Biochemist: The target is a polyketide cyclase from Mumia: MVAVSRTFTVDTPLPIVFAYLSDFTTTEQWDPGTVETTRLSGDGGVGTRYRNVSKFLGKSVELTYETTRLEPQAVFEVTGRNDSVTTQDHMVFAAVGEGTQVSYTADFAFHGVVGKIPDAVLRIPLERLAEKTVRTMRGTLDAL

The starting minibinder is: DDDDDDDDFEFRFNGDDGDRERILEALIDLLQELIYMAMAGKLSPEEQEVVIRAAQMVLEYLNN

Folding the sequences together gives this model.
Amino acid sequence: MVAVSRTFTVDTPLPIVFAYLSDFTTTEQWDPGTVETTRLSGDGGVGTRYRNVSKFLGKSVELTYETTRLEPQAVFEVTGRNDSVTTQDHMVFAAVGEGTQVSYTADFAFHGVVGKIPDAVLRIPLERLAEKTVRTMRGTLDAL
Amino acid sequence: DDDDDDDDFEFRFNGDDGDRERILEALIDLLQELIYMAMAGKLSPEEQEVVIRAAQMVLEYLNN
Repeated sequence: MVAVSRTFTVDTPLPIVFAYLSDFTTTEQWDPGTVETTRLSGDGGVGTRYRNVSKFLGKSVELTYETTRLEPQAVFEVTGRNDSVTTQDHMVFAAVGEGTQVSYTADFAFHGVVGKIPDAVLRIPLERLAEKTVRTMRGTLDAL
Repeated sequence: DDDDDDDDFEFRFNGDDGDRERILEALIDLLQELIYMAMAGKLSPEEQEVVIRAAQMVLEYLNN
């Protein structure tokens, strides 16, 4: 299992940032590669489930996500899975002046051959992915 | 004029760090794409072999 983390700030107020990111369907706007994220069940609280479809190099990645923590304006956490990977995306929010600090941690547990890659090697491309995601996410949040 | 204060950009015959860095970057790019493909589902047997070989080469370059 490999974890990558980023902490960043945006000028957008905390209530707006939290309401936006805690609606996981917004990954269509900020998560690179996501084609579709649809709520399958739930009201947005813990236990809410989503279908996420991403495309990369002509292949579709589909995961089912479930919200595992939601603390208003403080914490949002989802766990995603398919046959190949289990992920956990954990976000912590704090007010900074009139803006927001977001601490985003993504954990990846790959099944099969990718799971056999040493963590030190696997971390390198995952850190690159995290950097790209944060760049897009910041841009989207600042535009709210 | 990029690294101007390095008047001589020496390419030493053995130990060319530029080639090593270029190879490492290409391998990391390849691994990144393979991880995306793995997230899409099970890799083909050929793709699994490429993942293992690329990861081994990256590990060797990091340890050297």

All structures and binding effects here are computed estimates, not measurements.

Do Y to L at position 36 and M to F at position 39 give the target a stronger partner?

Structural biologist: No, a weaker one is predicted. On the binder's first helix, Y36 packs against target F56 and L129, while M39 touches target F110 and hydrogen-bonds to N82 through backbone. The variant has no reliable placement, and either mutation could be responsible.

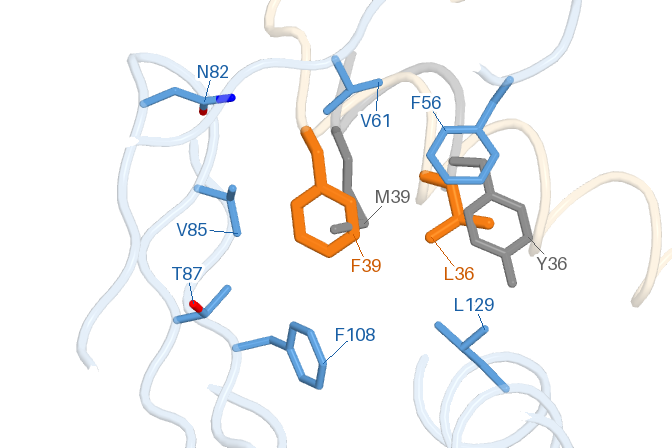
Y to L at position 36 and M to F at position 39 near target F56 and F110's neighbour F108, with old side chains gray, new ones orange and target residues blue. Dashes in these pictures mark polar contacts in a single prediction; the text counts only contacts that most of the models share.

Biochemist: Does D to A at position 29 make a better or worse binder?

Structural biologist: A worse one, computationally, with an uncertain pose. Alanine cannot keep this first-helix salt bridge to target R128, which may explain it.

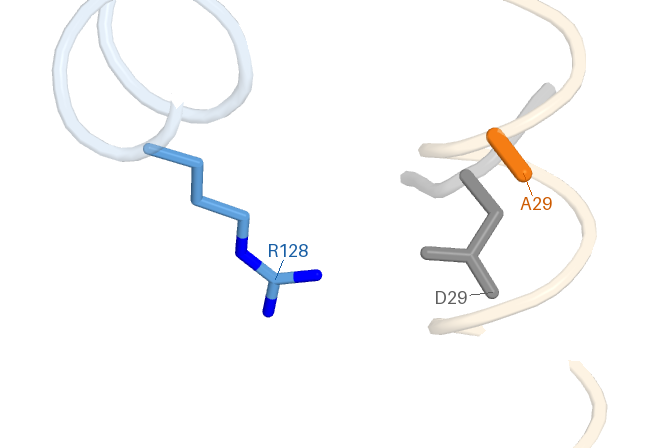
D to A at position 29, beside target R128.

Biochemist: Is Y to K at position 36 stronger or weaker than the parent, our best design so far?

Structural biologist: Predicted weaker, with no dependable pose. Charged lysine probably replaces the ring poorly against hydrophobic target F56 and L129.

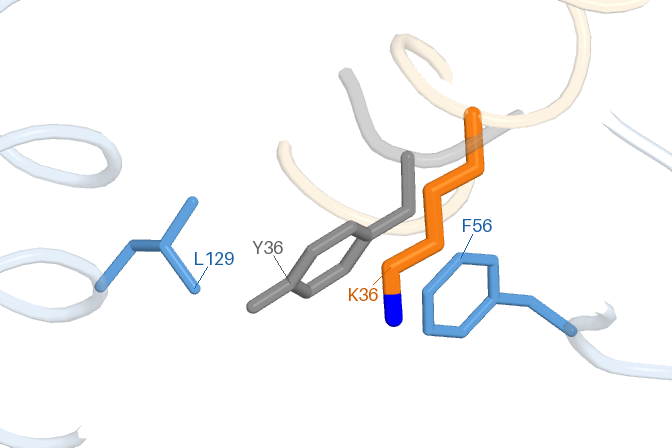
Y to K at position 36, beside target F56 and L129.

Biochemist: Should K to L at position 42 boost binding?

Structural biologist: No, expect a decline. This loop lysine only grazes target S84, so its contacts don't explain why the variant's placement becomes uncertain.

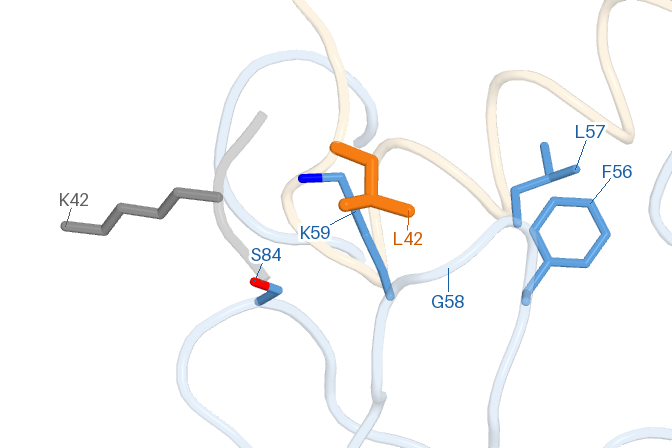
K to L at position 42, overlaid on the parent's pose near target K59 and S84.

Biochemist: Does E to R at position 33 weaken binding?

Structural biologist: No, it greatly strengthens predicted binding and becomes the parent. Both side chains lie against target F56 and L57. Binder I35 gains target V114 and binder V51 gains V113, while other contacts lapse, including binder Y36 with L129. The interface may settle differently, but the local contacts don't explain the gain.

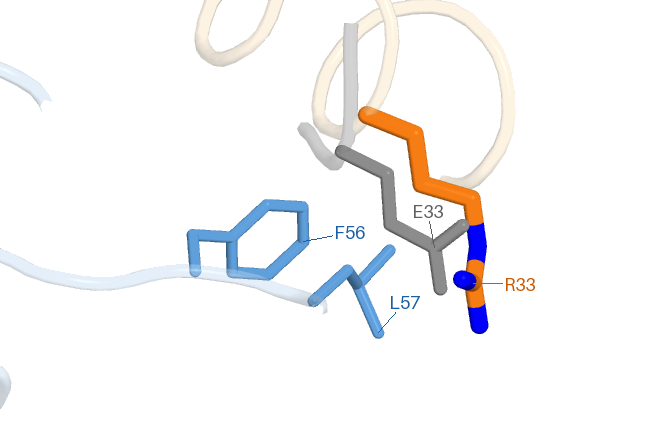
E to R at position 33, beside target F56 and L57.

Biochemist: Does Y to F at position 36 give a stronger partner?

Structural biologist: No, an equivalent one is predicted, so the parent stays. Phenylalanine keeps target F56 and adds S54, K55 and V61. Tyrosine's hydroxyl seems dispensable.

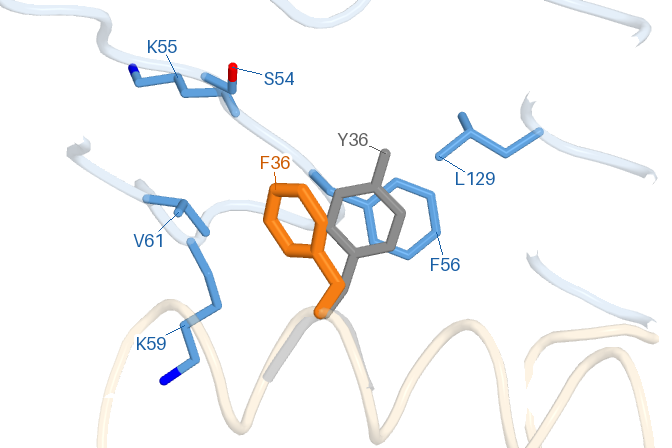
Y to F at position 36, near target S54, K55, F56 and V61.

Biochemist: Is the binder better or worse with I to F at position 35?

Structural biologist: Much worse, by prediction, with no trustworthy pose. First-helix I35 nestles among target F110, V114 and L122, where a ring is probably too bulky.

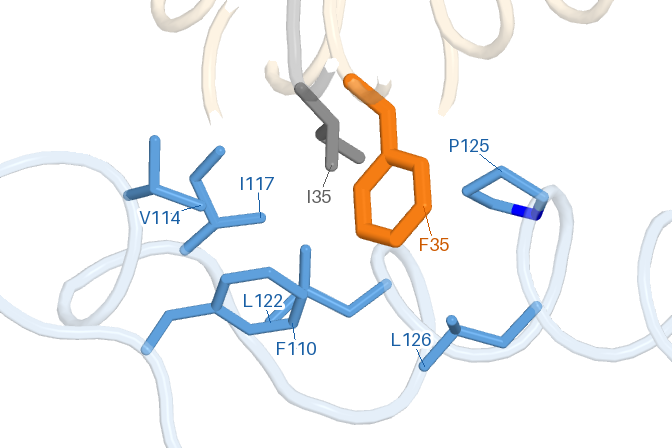
I to F at position 35, among target F110, V114 and L122.

Biochemist: Is the variant with I to Q at position 52 and A to I at position 55 stronger or weaker?

Structural biologist: Predicted far weaker, and its placement is doubtful. On the second helix, I52 meets target V113 and K116, and A55 meets I117. Added polarity at 52 or crowding at 55 could be responsible.

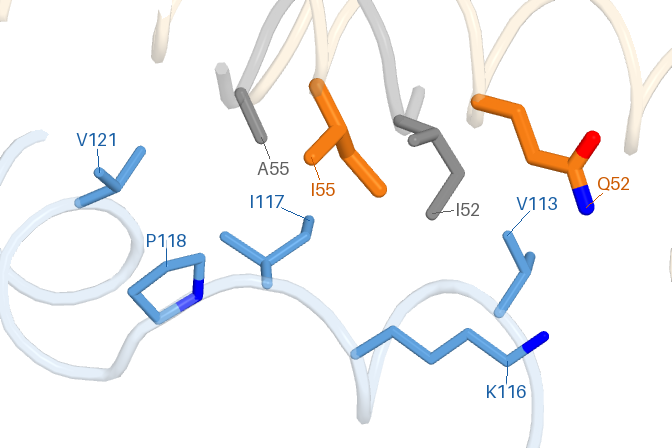
I to Q at position 52 and A to I at position 55, near target V113, K116 and I117.

Biochemist: Should V to I at position 51 boost binding?

Structural biologist: No, expect a decline. Both residues reach from the second helix to target V113 and I117. The contacts show no cause, though the fit may be too snug for another carbon.

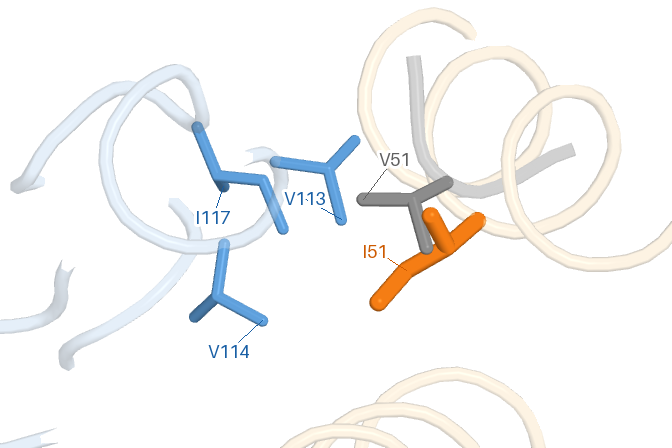
V to I at position 51, beside target V113 and I117.

Biochemist: Does M to F at position 39 alone weaken binding?

Structural biologist: Yes, severely in the prediction, leaving the pose uncertain. M39 fits among target V61, V85 and F110, with its backbone bond to N82. Flexible methionine presumably adapts where a rigid ring cannot.

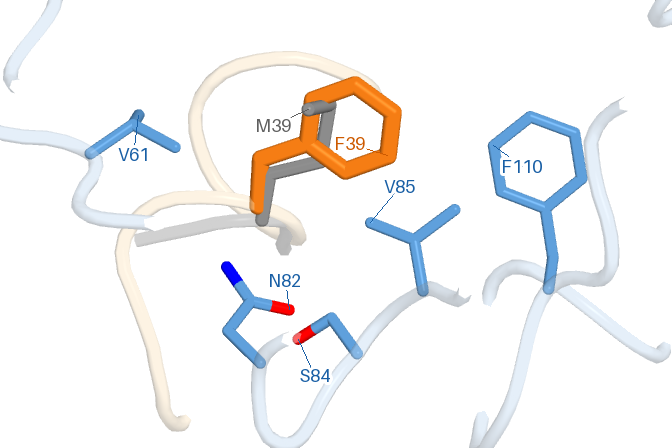
M to F at position 39, among target V61, N82, V85 and F110.

Biochemist: Do V to A at position 51 and L to M at position 62 give a stronger partner?

Structural biologist: No, a far weaker one is predicted. Alanine loses its hold on target V113 and I117, while second-helix M62 still touches target I124 as leucine does. That points toward position 51, without isolating it.

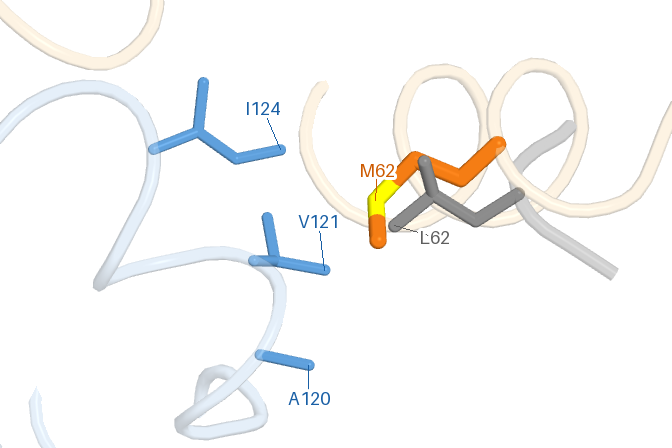
L to M at position 62, near target V121 and I124.

Biochemist: Does A to E at position 38 make a better or worse binder?

Structural biologist: A better one, computationally, and it is carried forward. This first-helix residue keeps its backbone bond to target S84 and now hydrogen-bonds to the backbone of G112, V113 and V114. The carboxylate probably caps the start of that target helix, where amide groups need partners. Binder I35 also regains target P125.

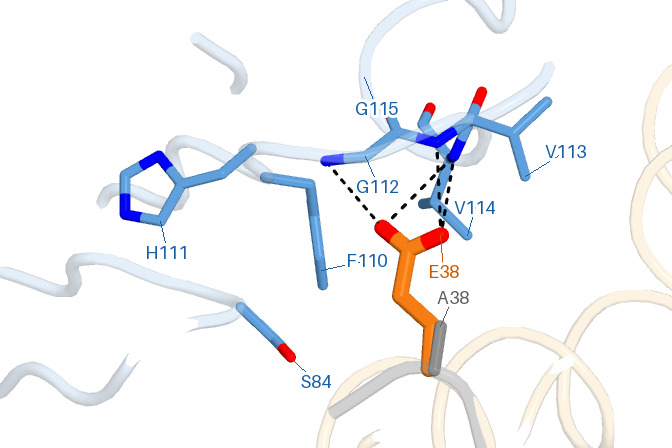
A to E at position 38, near target S84, G112, V113 and V114.

Biochemist: Is I to V at position 52 stronger or weaker?

Structural biologist: Neither, about on par in the prediction, so I52 stays. Valine only brushes target V113, suggesting that close packing here is optional.

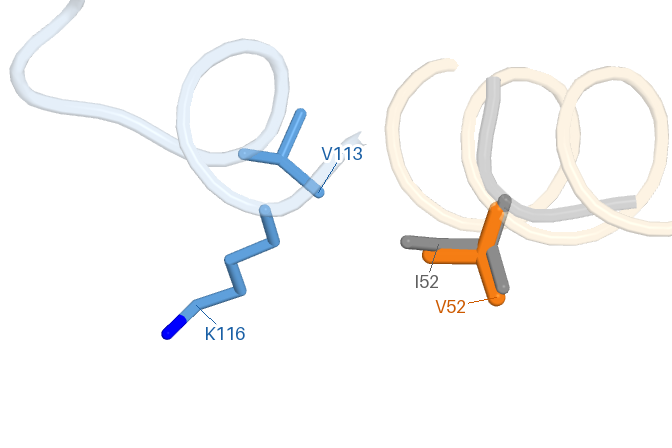
I to V at position 52, near target V113 and K116.

Biochemist: Should R to Y at position 33 with A to W at position 40 boost binding?

Structural biologist: No, expect a steep decline and an unreliable pose. In this parent, R33 skims target F56, and A40 skims K59, S60 and V61. Tryptophan may crowd that strand, or losing arginine may hurt.

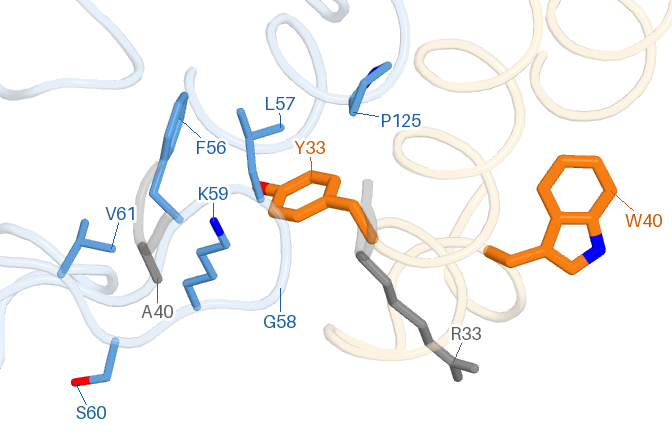
R to Y at position 33 and A to W at position 40, near target F56, K59 and V61.

Biochemist: Does E to A at position 25 weaken binding?

Structural biologist: No, predicted binding looks unaffected, and the parent stays. This first-helix salt bridge to target R128 shrinks to a faint contact, so it seems expendable.

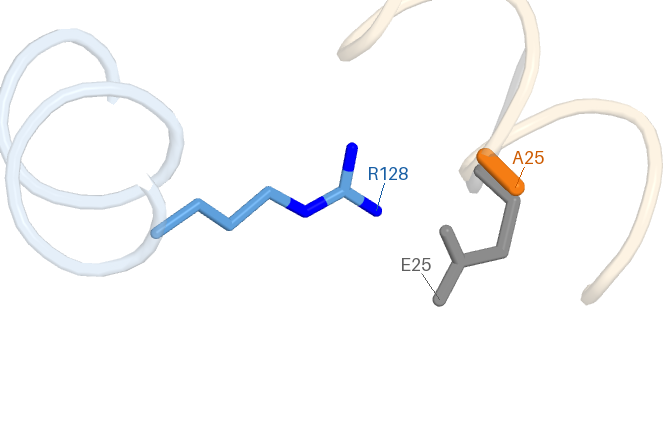
E to A at position 25, beside target R128.

Biochemist: Do L to N at position 34 and Q to N at position 48 give a stronger partner?

Structural biologist: No, a much weaker one is predicted. Position 34 still grazes target V114, position 48 still meets V113, and binder M37 gains target K59, so contacts don't explain it. Asparagine favors helices poorly and might destabilize either binder helix.

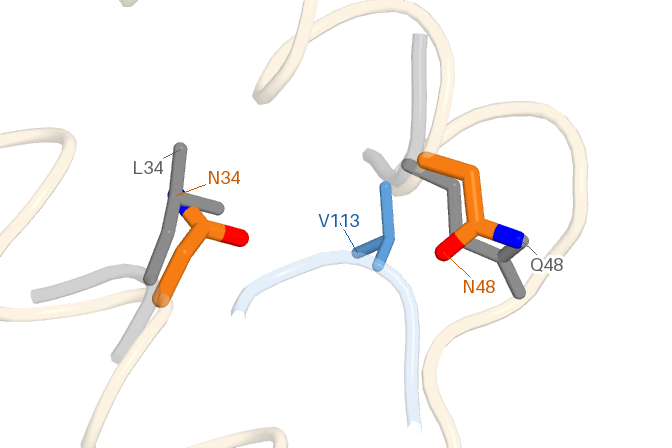
L to N at position 34 and Q to N at position 48, with target V113.

Biochemist: Is the binder better or worse with E to K at position 38 and A to N at position 40?

Structural biologist: Far worse, as modelled, with no convincing pose. Lysine cannot accept hydrogen bonds from the target backbone at G112 to V114, though asparagine near target V61 may also contribute.

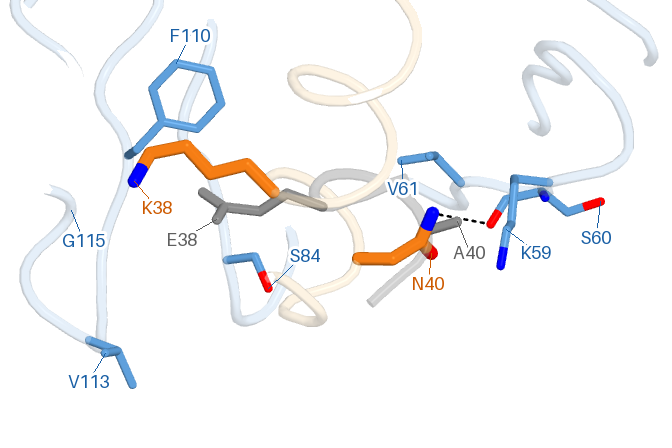
E to K at position 38 and A to N at position 40, near target V61, S84 and V113.

Biochemist: Is E to N at position 25 with V to F at position 51 stronger or weaker?

Structural biologist: Predicted much weaker. N25 trades the salt bridge for a hydrogen bond to target R128. F51 keeps target I117 but swaps V113 for V114, and binder E38 loses its bonds to G112 and V113. Since position 25 tolerates alanine, I suspect the ring disturbs the cap.

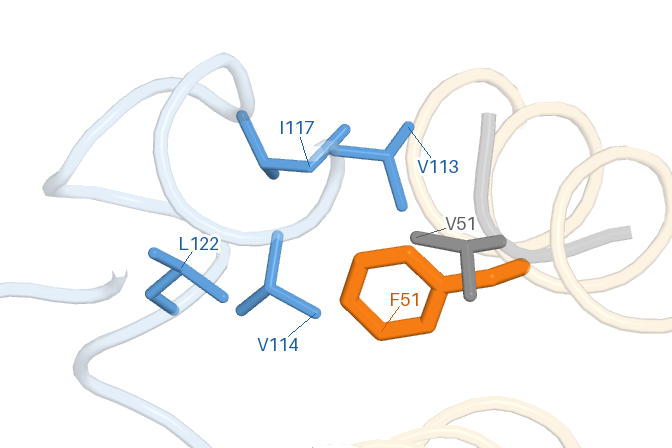
V to F at position 51, near target V113, V114 and I117.

Biochemist: Should L to F at position 24 with Y to F at position 36 boost binding?

Structural biologist: Yes, a boost is predicted, and both are kept. First-helix F24 reaches target I124, whereas leucine has no lasting contact. F36 extends from target F56 to K55, K59 and V61, while binder D29 loses its salt bridge to R128. F36 alone is neutral in an earlier parent, hinting at F24, but that mutation is never tested separately.

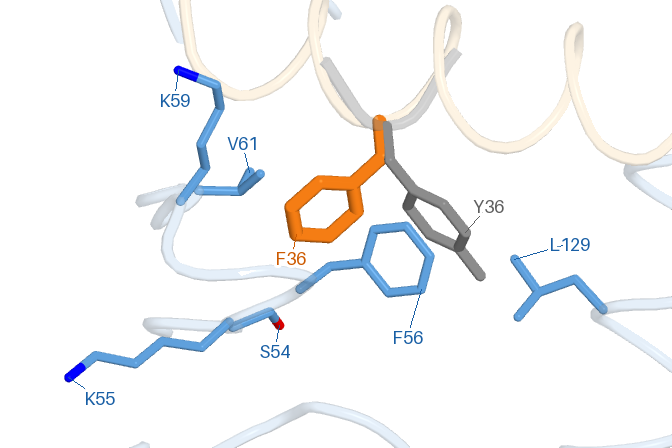
Y to F at position 36, near target K55, F56, K59 and V61.

Biochemist: Which design is best overall?

Structural biologist: That last variant, carrying F24, R33, F36 and E38. It has a confident modelled interface and far better predicted binding than the start: DDDDDDDDFEFRFNGDDGDRERIFEALIDLLQRLIFMEMAGKLSPEEQEVVIRAAQMVLEYLNN

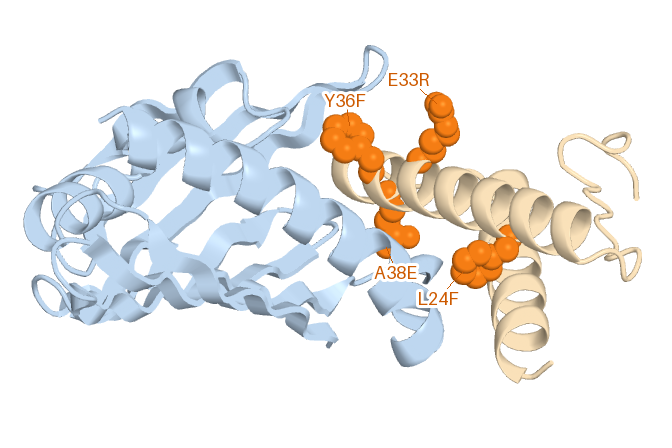
The final complex, with the target pale blue, the binder pale orange and side chains that differ from the start as orange spheres.

Biochemist: What does this target want from a binder?

Structural biologist: The predictions favor closely fitted hydrophobic side chains: binder I35 against target F110, V114 and L122, M39 against V61, V85 and F110, and V51 against V113 and I117. Binder F24, I28, V58, L59 and L62 extend the packing along the target helix around V121 and I124.

They also favor an aromatic ring at binder position 36 and arginine at 33, both near target F56, and glutamate at 38 to meet the target backbone at G112 to V114. Salt bridges to target R128 are less decisive: E25 is replaceable, and D29 helps initially although its bridge is finally absent.

They argue against rings at binder positions 35 and 39, lysine at 36, and resizing V51. Replacing K42 with leucine also fares poorly, while enlarging A40 or A55 is disfavored only in paired mutations.